Client: A greasy leucine sits on a helix of my target, large ribosomal subunit protein uL6, and my nanobody lies against it.

The target is: MAYKASSIIRGMIEGVTNGFIKELNIVGVGYKAAVAGKNLNLALGFSHPVNLPIPTGITVETPKPTIIIIKGIDKEQVGQFAALIRSYKMPEPYLGKGILYKDEKIIRKAGKAAGK

The starting nanobody is: QVQLVESGGGLVQPGGSLRLSCAASRSISSMVRVGWYRQAPGKERESVASHHLFGIINYADSVKGRFTISRDNAKNTVYLQMNSLKPEDTAVYYCTTGEMYSPLASWGQGTQVTVSS

In silico complex, binder last:
Amino acid sequence: MAYKASSIIRGMIEGVTNGFIKELNIVGVGYKAAVAGKNLNLALGFSHPVNLPIPTGITVETPKPTIIIIKGIDKEQVGQFAALIRSYKMPEPYLGKGILYKDEKIIRKAGKAAGK
Amino acid sequence: QVQLVESGGGLVQPGGSLRLSCAASRSISSMVRVGWYRQAPGKERESVASHHLFGIINYADSVKGRFTISRDNAKNTVYLQMNSLKPEDTAVYYCTTGEMYSPLASWGQGTQVTVSS
């Protein structure tokens, strides 16, 4: 009996403490993100916002309109949801605009502009 | 870098159908996104249809119910079935793919679709 509540709490604490976080940065004029209920809304210059349901086990925060923080206890799920979000506006090699992982090196290919 | 080759464009009358194909130089089964964009003369490139992780499919409002994106992973091919075509669908259609960790999306050279009587 003593460990029933503590086991549930320990799982939640281990998830948060040992949990996985991916941070995405949005680069581009007018591009922004906001959490609305169980959805993540993305304004990315399309004719209408992209509306992504947030999966069970994932918490999404938008501390700024250009920052998306994805948290969860399952590393694969966190990574895949981050990749899904990024897939809507992958970085352009010439402009450096798009949705990027926080740790992603922005490779601006000067040679791309010059001839590739 | 994935090479993408579109085909299936052409001239078609209003109300007609076309099926676009996009052959990829390697496996598309691991792509986080495959999709179709179009660009009409004097307009910016716009997303038409996209197939993302988890089976999520998005369509532009102007093509919903008329266009269907699909993929054949065994043939490394992405399709766009376009039904009930309208003059406003006239554009160059581009195939695009994205990988989970690649910084760059891949784009094809495009195929012309012209809807005119």
């Amino acid at each position: 009996m003593a460990y029933k509540a503590s086991s549930i709490i320990r799982g939640m604490i281990e998830g948060v403490t040992n949990g996985f976080i991916k941070e995405l940065n949005i680069v581009g004029v007018g591009y922004k993100a906001a959490v609305a209920g169980k959805n993540l809304n993305l304004a990315l210059g399309f004719s209408h916002p992209v509306n992504l349901p947030i999966p069970t086990g994932i918490t999404v925060e938008t501390p700024k309109p250009t920052i998306i923080i994805i948290k969860g206890i399952d590393k694969e799920q966190v990574g895949q949801f981050a990749a899904l979000i990024r897939s809507y506006k992958m970085p352009e090699p010439y402009l450096g605009k798009g949705i990027l992982y926080k740790d992603e090196k922005i490779i601006r290919k000067a040679g791309k502009a010059a001839g590739k | 870098q994935v090479q993408l080759v579109e085909s299936g464009g052409g001239l078609v009358q209003p109300g007609g159908s076309l099926r676009l194909s996009c052959a990829a130089s390697r496996s598309i089964s691991s792509m986080v996104r495959v999709g179709w964009y179009r660009q009409a003369p004097g307009k910016e490139r716009e997303s038409v249809a996209s197939h993302h992780l988890f089976g999520i499919i998005n369509y532009a409002d102007s093509v919903k119910g008329r266009f269907t994106i699909s993929r054949d992973n065994a043939k490394n091919t992405v399709y766009l079935q376009m039904n009930s075509l309208k003059p406003e669908d006239t554009a160059v259609y581009y195939c695009t793919t994205g990988e989970m960790y690649s910084p760059l999306a891949s784009w094809g050279q495009g195929t012309q679709v012209t809807v005119s009587s």

Consultant: That is the target's L84, with both chains numbered sequentially rather than by an antibody scheme. The binder's CDR2 covers it and nearby S87 and Y88, while CDR3 reaches the target loop from M90 to P93. All structures and outcomes here are computed, not measured.

Client: Would the E99D variant bind less well than the starting design?

Consultant: Yes, less well, by prediction. The binder's E99, in CDR3, only grazes target R86 and M90, yet shortening it leaves no reliable pose. Such faint contacts don't explain the loss.

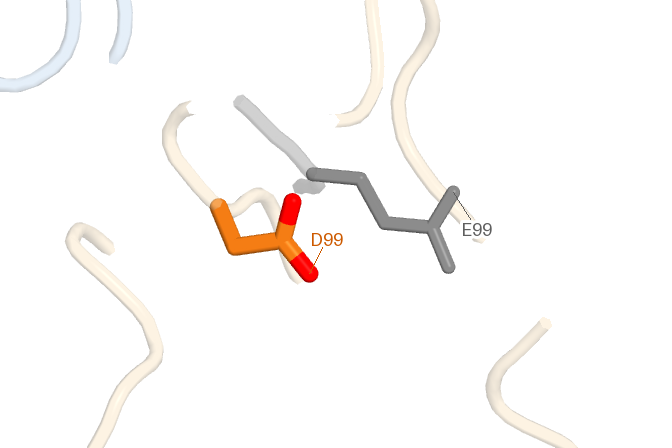
E99D, with no target residue close enough to draw; close-ups show old side chains in gray, new ones in orange and target residues in blue. Here and below, any dashes link polar atoms that lie close in one sampled model; the text counts only contacts that most of the models share.

Client: With N58D and E99S, would you call the result a stronger or weaker binder?

Consultant: Weaker, as modelled, with an uncertain pose. The binder's N58, in CDR2, touches and hydrogen-bonds to target Y88. Aspartate replaces its amide with a charge, but losing E99 could also be responsible.

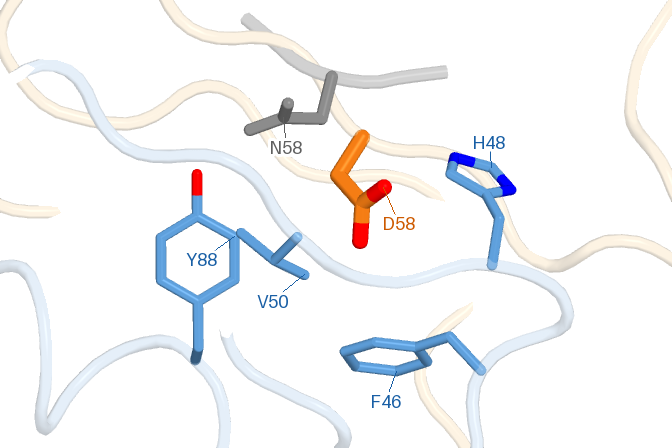
N58D with target F46, H48, V50 and Y88.

Client: Do F54I and P103W improve affinity?

Consultant: No, predicted affinity drops sharply, and no convincing pose emerges. The binder's F54 rests on target L84, while its P103 skims the area around target R86. Removing an aromatic ring or replacing a rigid proline with bulky tryptophan could each do harm.

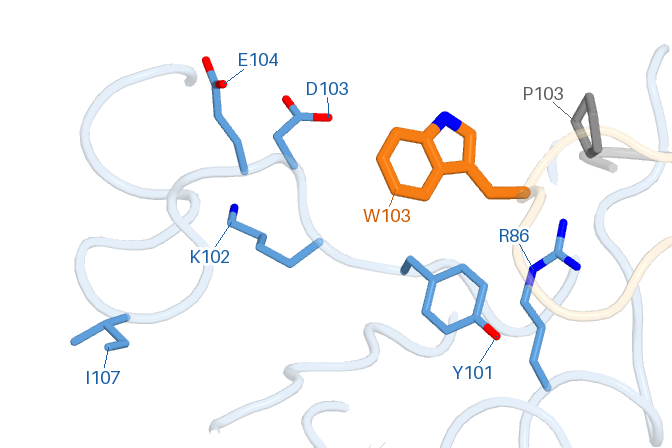
P103W with target R86, Y101, E104 and I107.

Client: Is binding preserved with L53G and L104F?

Consultant: No, predicted binding is greatly reduced, with no dependable pose. The binder's L53 lies against target Q80 and L84, and its L104 against target P93. Glycine removes a whole contacting side chain, but the pairing prevents a verdict on either swap.

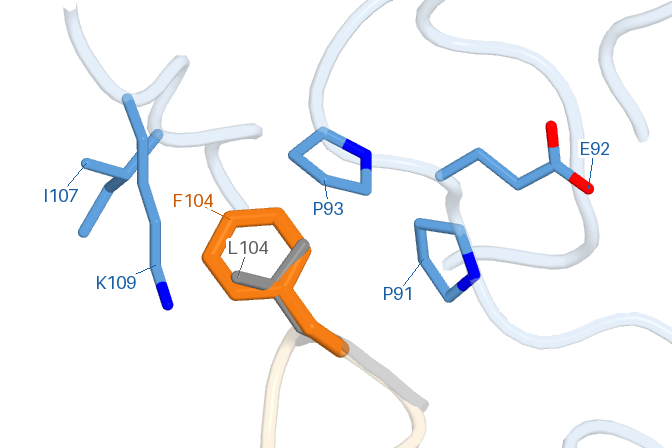
L104F with target P91, E92, P93 and I107.

Client: Would F54Y bind less well than the running best?

Consultant: Yes, it is expected to, and the pose becomes doubtful. Tyrosine adds only a hydroxyl to the ring that touches target L84, so I infer that a polar group is unwelcome at this greasy spot.

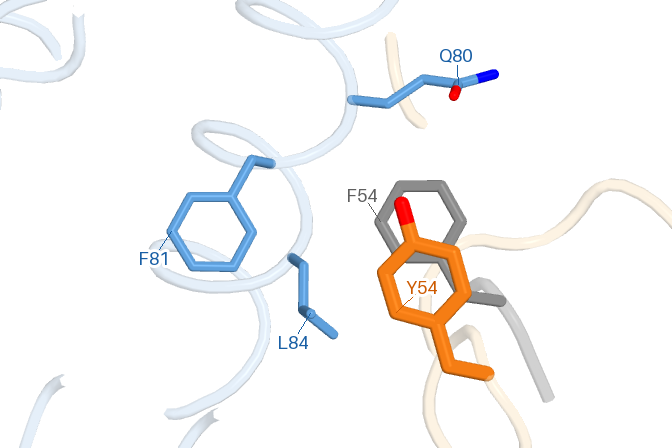
F54Y with target Q80, F81 and L84.

Client: Do R33M and S102H make a stronger or weaker binder?

Consultant: Stronger, in the prediction, and both carry forward. The binder's R33, in CDR1, touches target S87 and hydrogen-bonds to its backbone, whereas methionine just brushes S87 and M90. The binder's S102 makes a backbone hydrogen bond with target R86, whereas histidine only grazes R86 and M90 in this model. These lighter contacts don't explain the gain, and neither swap can take sole credit.

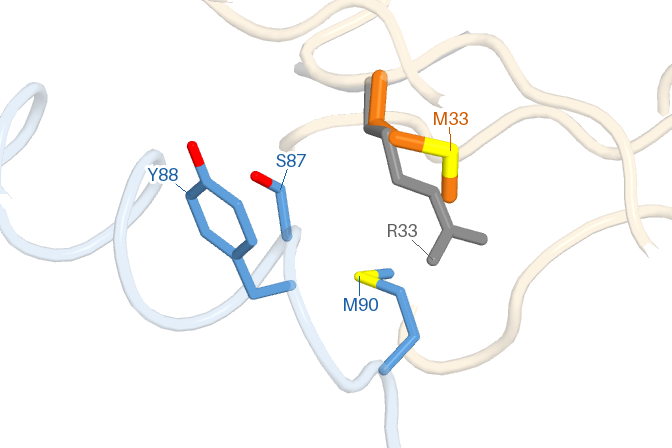
R33M with target S87, Y88 and M90.

Client: Does L104Y improve affinity?

Consultant: Yes, predicted affinity improves, so it joins the running best. The binder's leucine touches target P91 and P93. Tyrosine keeps both, adds target E92 and I106, and hydrogen-bonds to the backbone of I107. Aromatic rings sit well against prolines, and the extra reach and polar anchor probably both help.

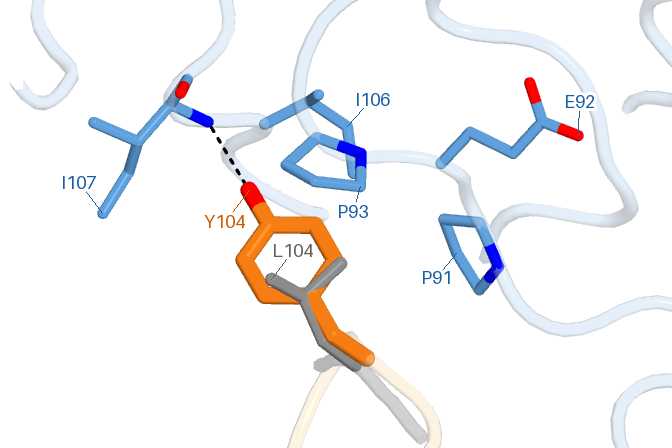
L104Y with target P91, E92, P93, I106 and I107.

Client: Is binding preserved with F54I and M100L?

Consultant: No, it falls steeply in the prediction, and the placement is unreliable. The binder's F54 now meets target Q80 and L84, and its M100 meets target Q80 and A83. Both replacements are hydrophobic but branched, so shape may matter, though neither swap is isolated.

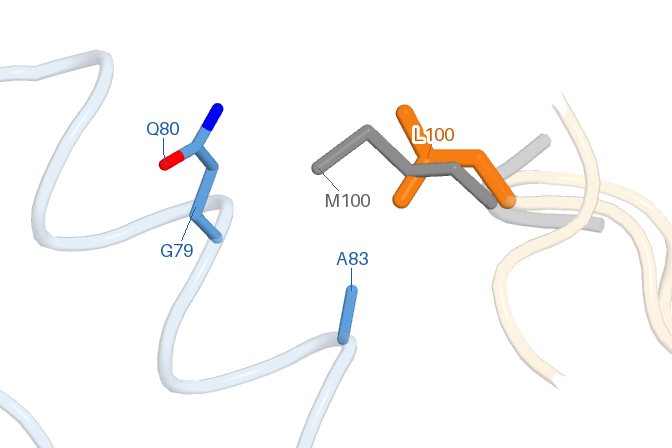
M100L with target G79, Q80 and A83.

Client: Would L53Y with Y104D bind less well than the running best?

Consultant: Yes, far less well, as computed, with no trustworthy pose. Tyrosine may crowd the spot where the binder's L53 meets target Q80, A83 and L84. Aspartate, meanwhile, replaces the ring against the target's prolines with a small charged group. Either could account for it.

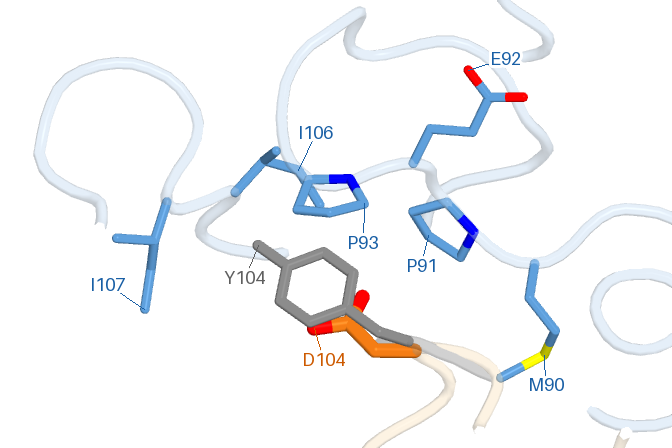
Y104D, laid onto the earlier design's pose, with target P91, P93, I106 and I107.

Client: Is L53T a stronger or weaker binder?

Consultant: Much weaker, by prediction. The binder's leucine reaches target Q80, A83 and L84, but threonine scarcely reaches even L84. This swap stands alone, so it suggests that leucine's length and nonpolar surface matter here.

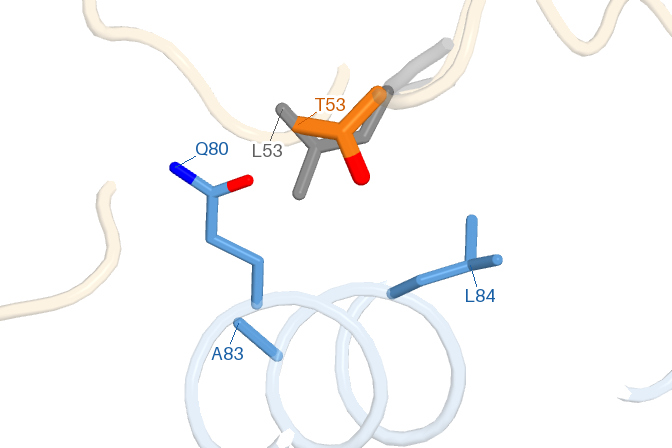
L53T with target Q80, A83 and L84.

Client: Does H52L improve affinity?

Consultant: No, modelled affinity drops a long way. Leucine touches target L84, S87 and Y88, just as the binder's histidine does, but cannot make its hydrogen bond to S87. The binder's M33 gains contact with S87, which apparently doesn't make up for the missing bond.

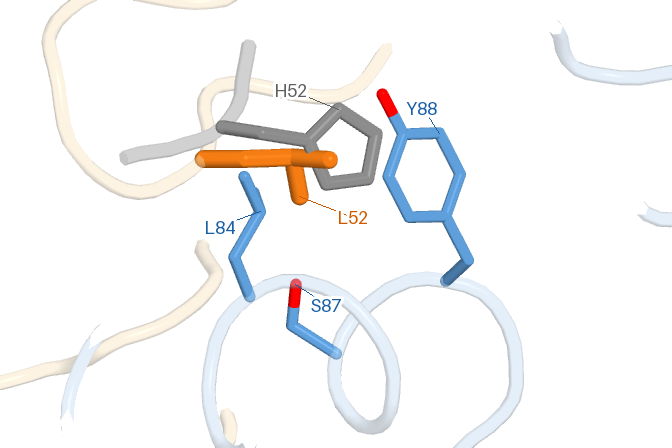
H52L with target L84, S87 and Y88.

Client: Is binding preserved with G98A?

Consultant: Preserved and improved, in the prediction, so this becomes the running best. The binder's glycine hardly meets target M90, while alanine's methyl settles against it, plausibly filling a small gap. Elsewhere, the binder's N58 gains contact with target H48, while its L53 loses target A83 and its D61 stops nestling against target S47.

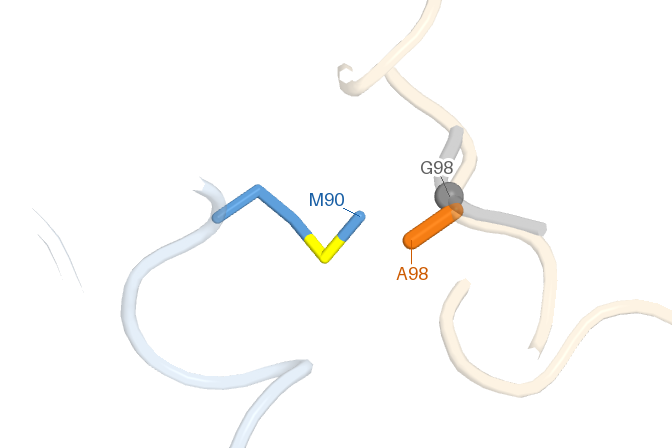
G98A with target M90.

Client: Would V32Q with E99V bind less well than the running best?

Consultant: Yes, far less well, as modelled. The binder's V32 rests on target S87, but glutamine goes to target A83, and valine at 99 makes no lasting contact. The binder's F54, N58 and M100 lose target Q80, H48 and A83 respectively, despite new contacts between its D61 and target S47. The interface seems to shift, through either swap or both.

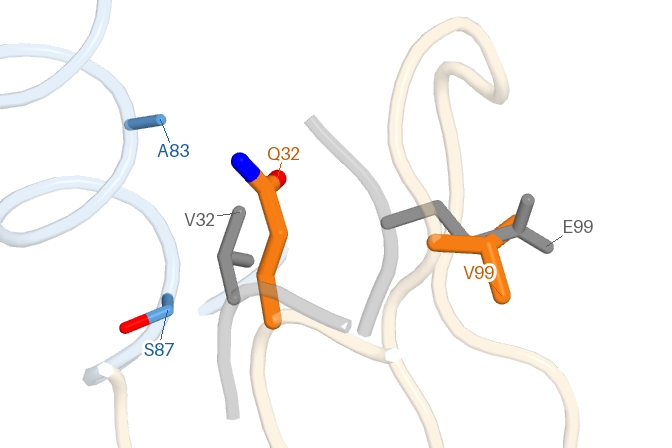
V32Q and E99V with target A83 and S87.

Client: Is H52F a stronger or weaker binder?

Consultant: Much weaker, the prediction says. Phenylalanine keeps the contacts with target L84, S87 and Y88 but, like leucine, loses the hydrogen bond to S87. The binder's N58 also loses its bond to target Y88 and its contact with H48, and the binder's S47 leaves target F46. A ring alone seems no substitute for histidine's polar nitrogens.

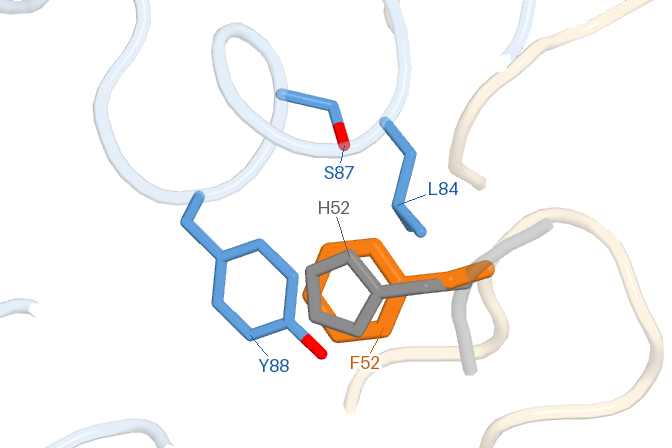
H52F with target L84, S87 and Y88.

Client: Do L53N and Y104E improve affinity?

Consultant: No, expected affinity falls heavily, and the pose is unresolved. Asparagine puts an amide where the binder's leucine meets target L84. Glutamate puts a charge where its tyrosine meets target P91, P93, I106 and I107. Both look poorly matched to nonpolar surfaces, but their effects can't be separated.

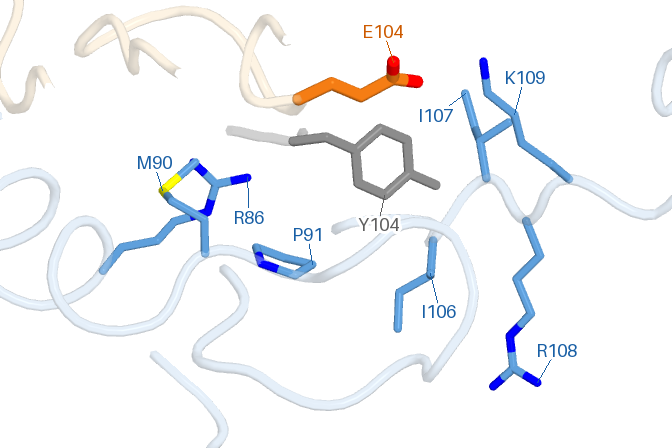
Y104E with target P91, I106, I107 and K109.

Client: Is binding preserved with N58Q?

Consultant: No, predicted binding is reduced. Glutamine still touches target Y88, but loses the hydrogen bond to it and the contact with target H48. The amide is the same, so the extra carbon probably carries it out of position.

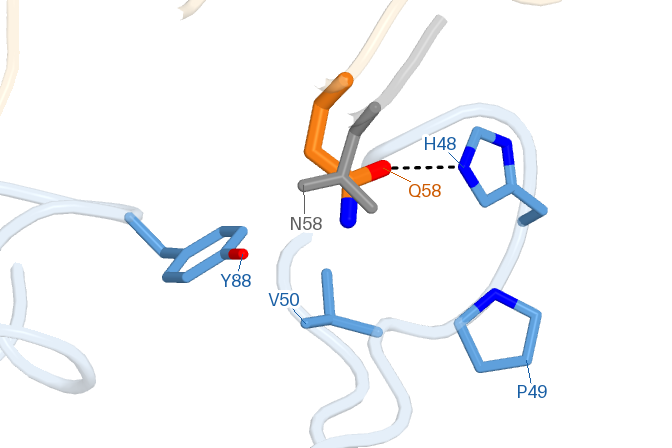
N58Q with target H48, P49, V50 and Y88.

Client: Would V32L with Y101W bind less well than the running best?

Consultant: Yes, far less well, by prediction. Leucine trades target S87 for A83, while the binder's position 101 has no consistent contact as either residue. The binder's L53 loses target Q80 and L84, and its N58 loses target H48, though its D61 gains a hydrogen bond there. Leucine may displace CDR2, but tryptophan could contribute indirectly.

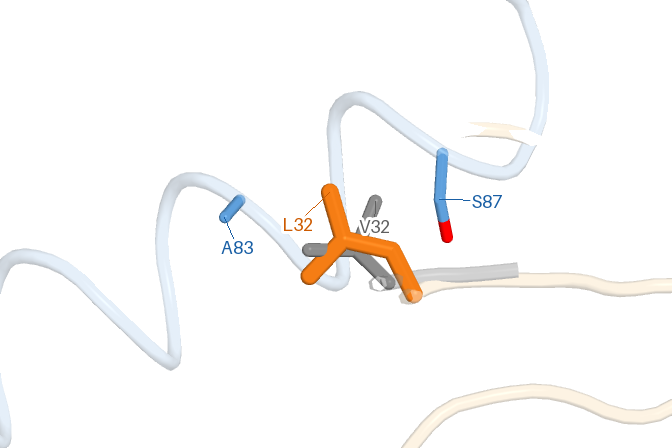
V32L with target A83 and S87.

Client: Is V32M a stronger or weaker binder?

Consultant: Much weaker, as computed. Methionine leaves target S87 for A83 and L84. The binder's H52 and L53 both lose target L84, and its F54 loses target Q80. With this swap isolated, I infer that a longer side chain intrudes on CDR2's space, which also fits the glutamine and leucine variants.

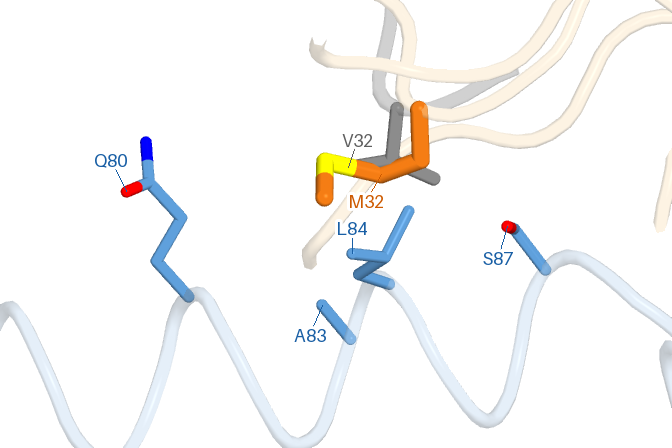
V32M with target Q80, A83, L84 and S87.

Client: Which design comes out best overall?

Consultant: The one carrying R33M, S102H, L104Y and G98A. It is predicted to bind far better than the start, with a confidently modelled interface.

Its sequence is: QVQLVESGGGLVQPGGSLRLSCAASRSISSMVMVGWYRQAPGKERESVASHHLFGIINYADSVKGRFTISRDNAKNTVYLQMNSLKPEDTAVYYCTTAEMYHPYASWGQGTQVTVSS

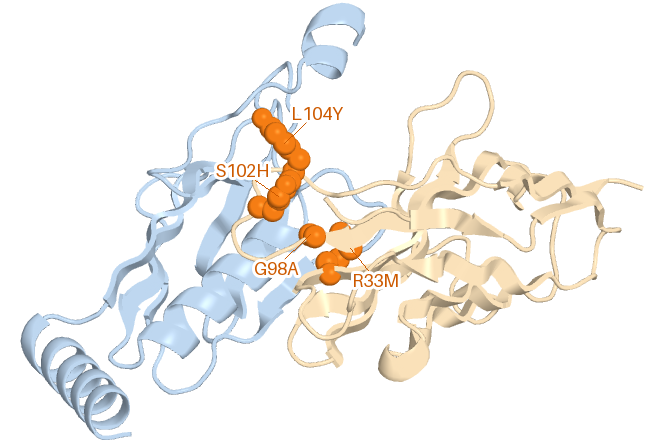
The final complex, with the target in pale blue, the binder in pale orange and side chains that differ from the start as orange spheres.

Client: What does this target want from a binder?

Consultant: The predictions favor nonpolar cover for target L84, supplied by the binder's L53, F54 and I56, with its M100 beside target Q80 and A83. Next to that they favor precisely placed polar groups: the binder's H52 bonding to target S87 and its N58 to target Y88. In CDR3 they favor a small alanine at 98 against target M90, and tyrosine at 104 spanning target P91, P93, I106 and I107. The binder's M33 and H102 are supported only as a pair.

On the binder, the predictions argue against lengthening V32 or N58, making H52 purely hydrophobic, replacing L53 with something small and polar, adding a hydroxyl to F54, or shortening E99. Acids at 104 also look unfavorable, though they appear only alongside other swaps.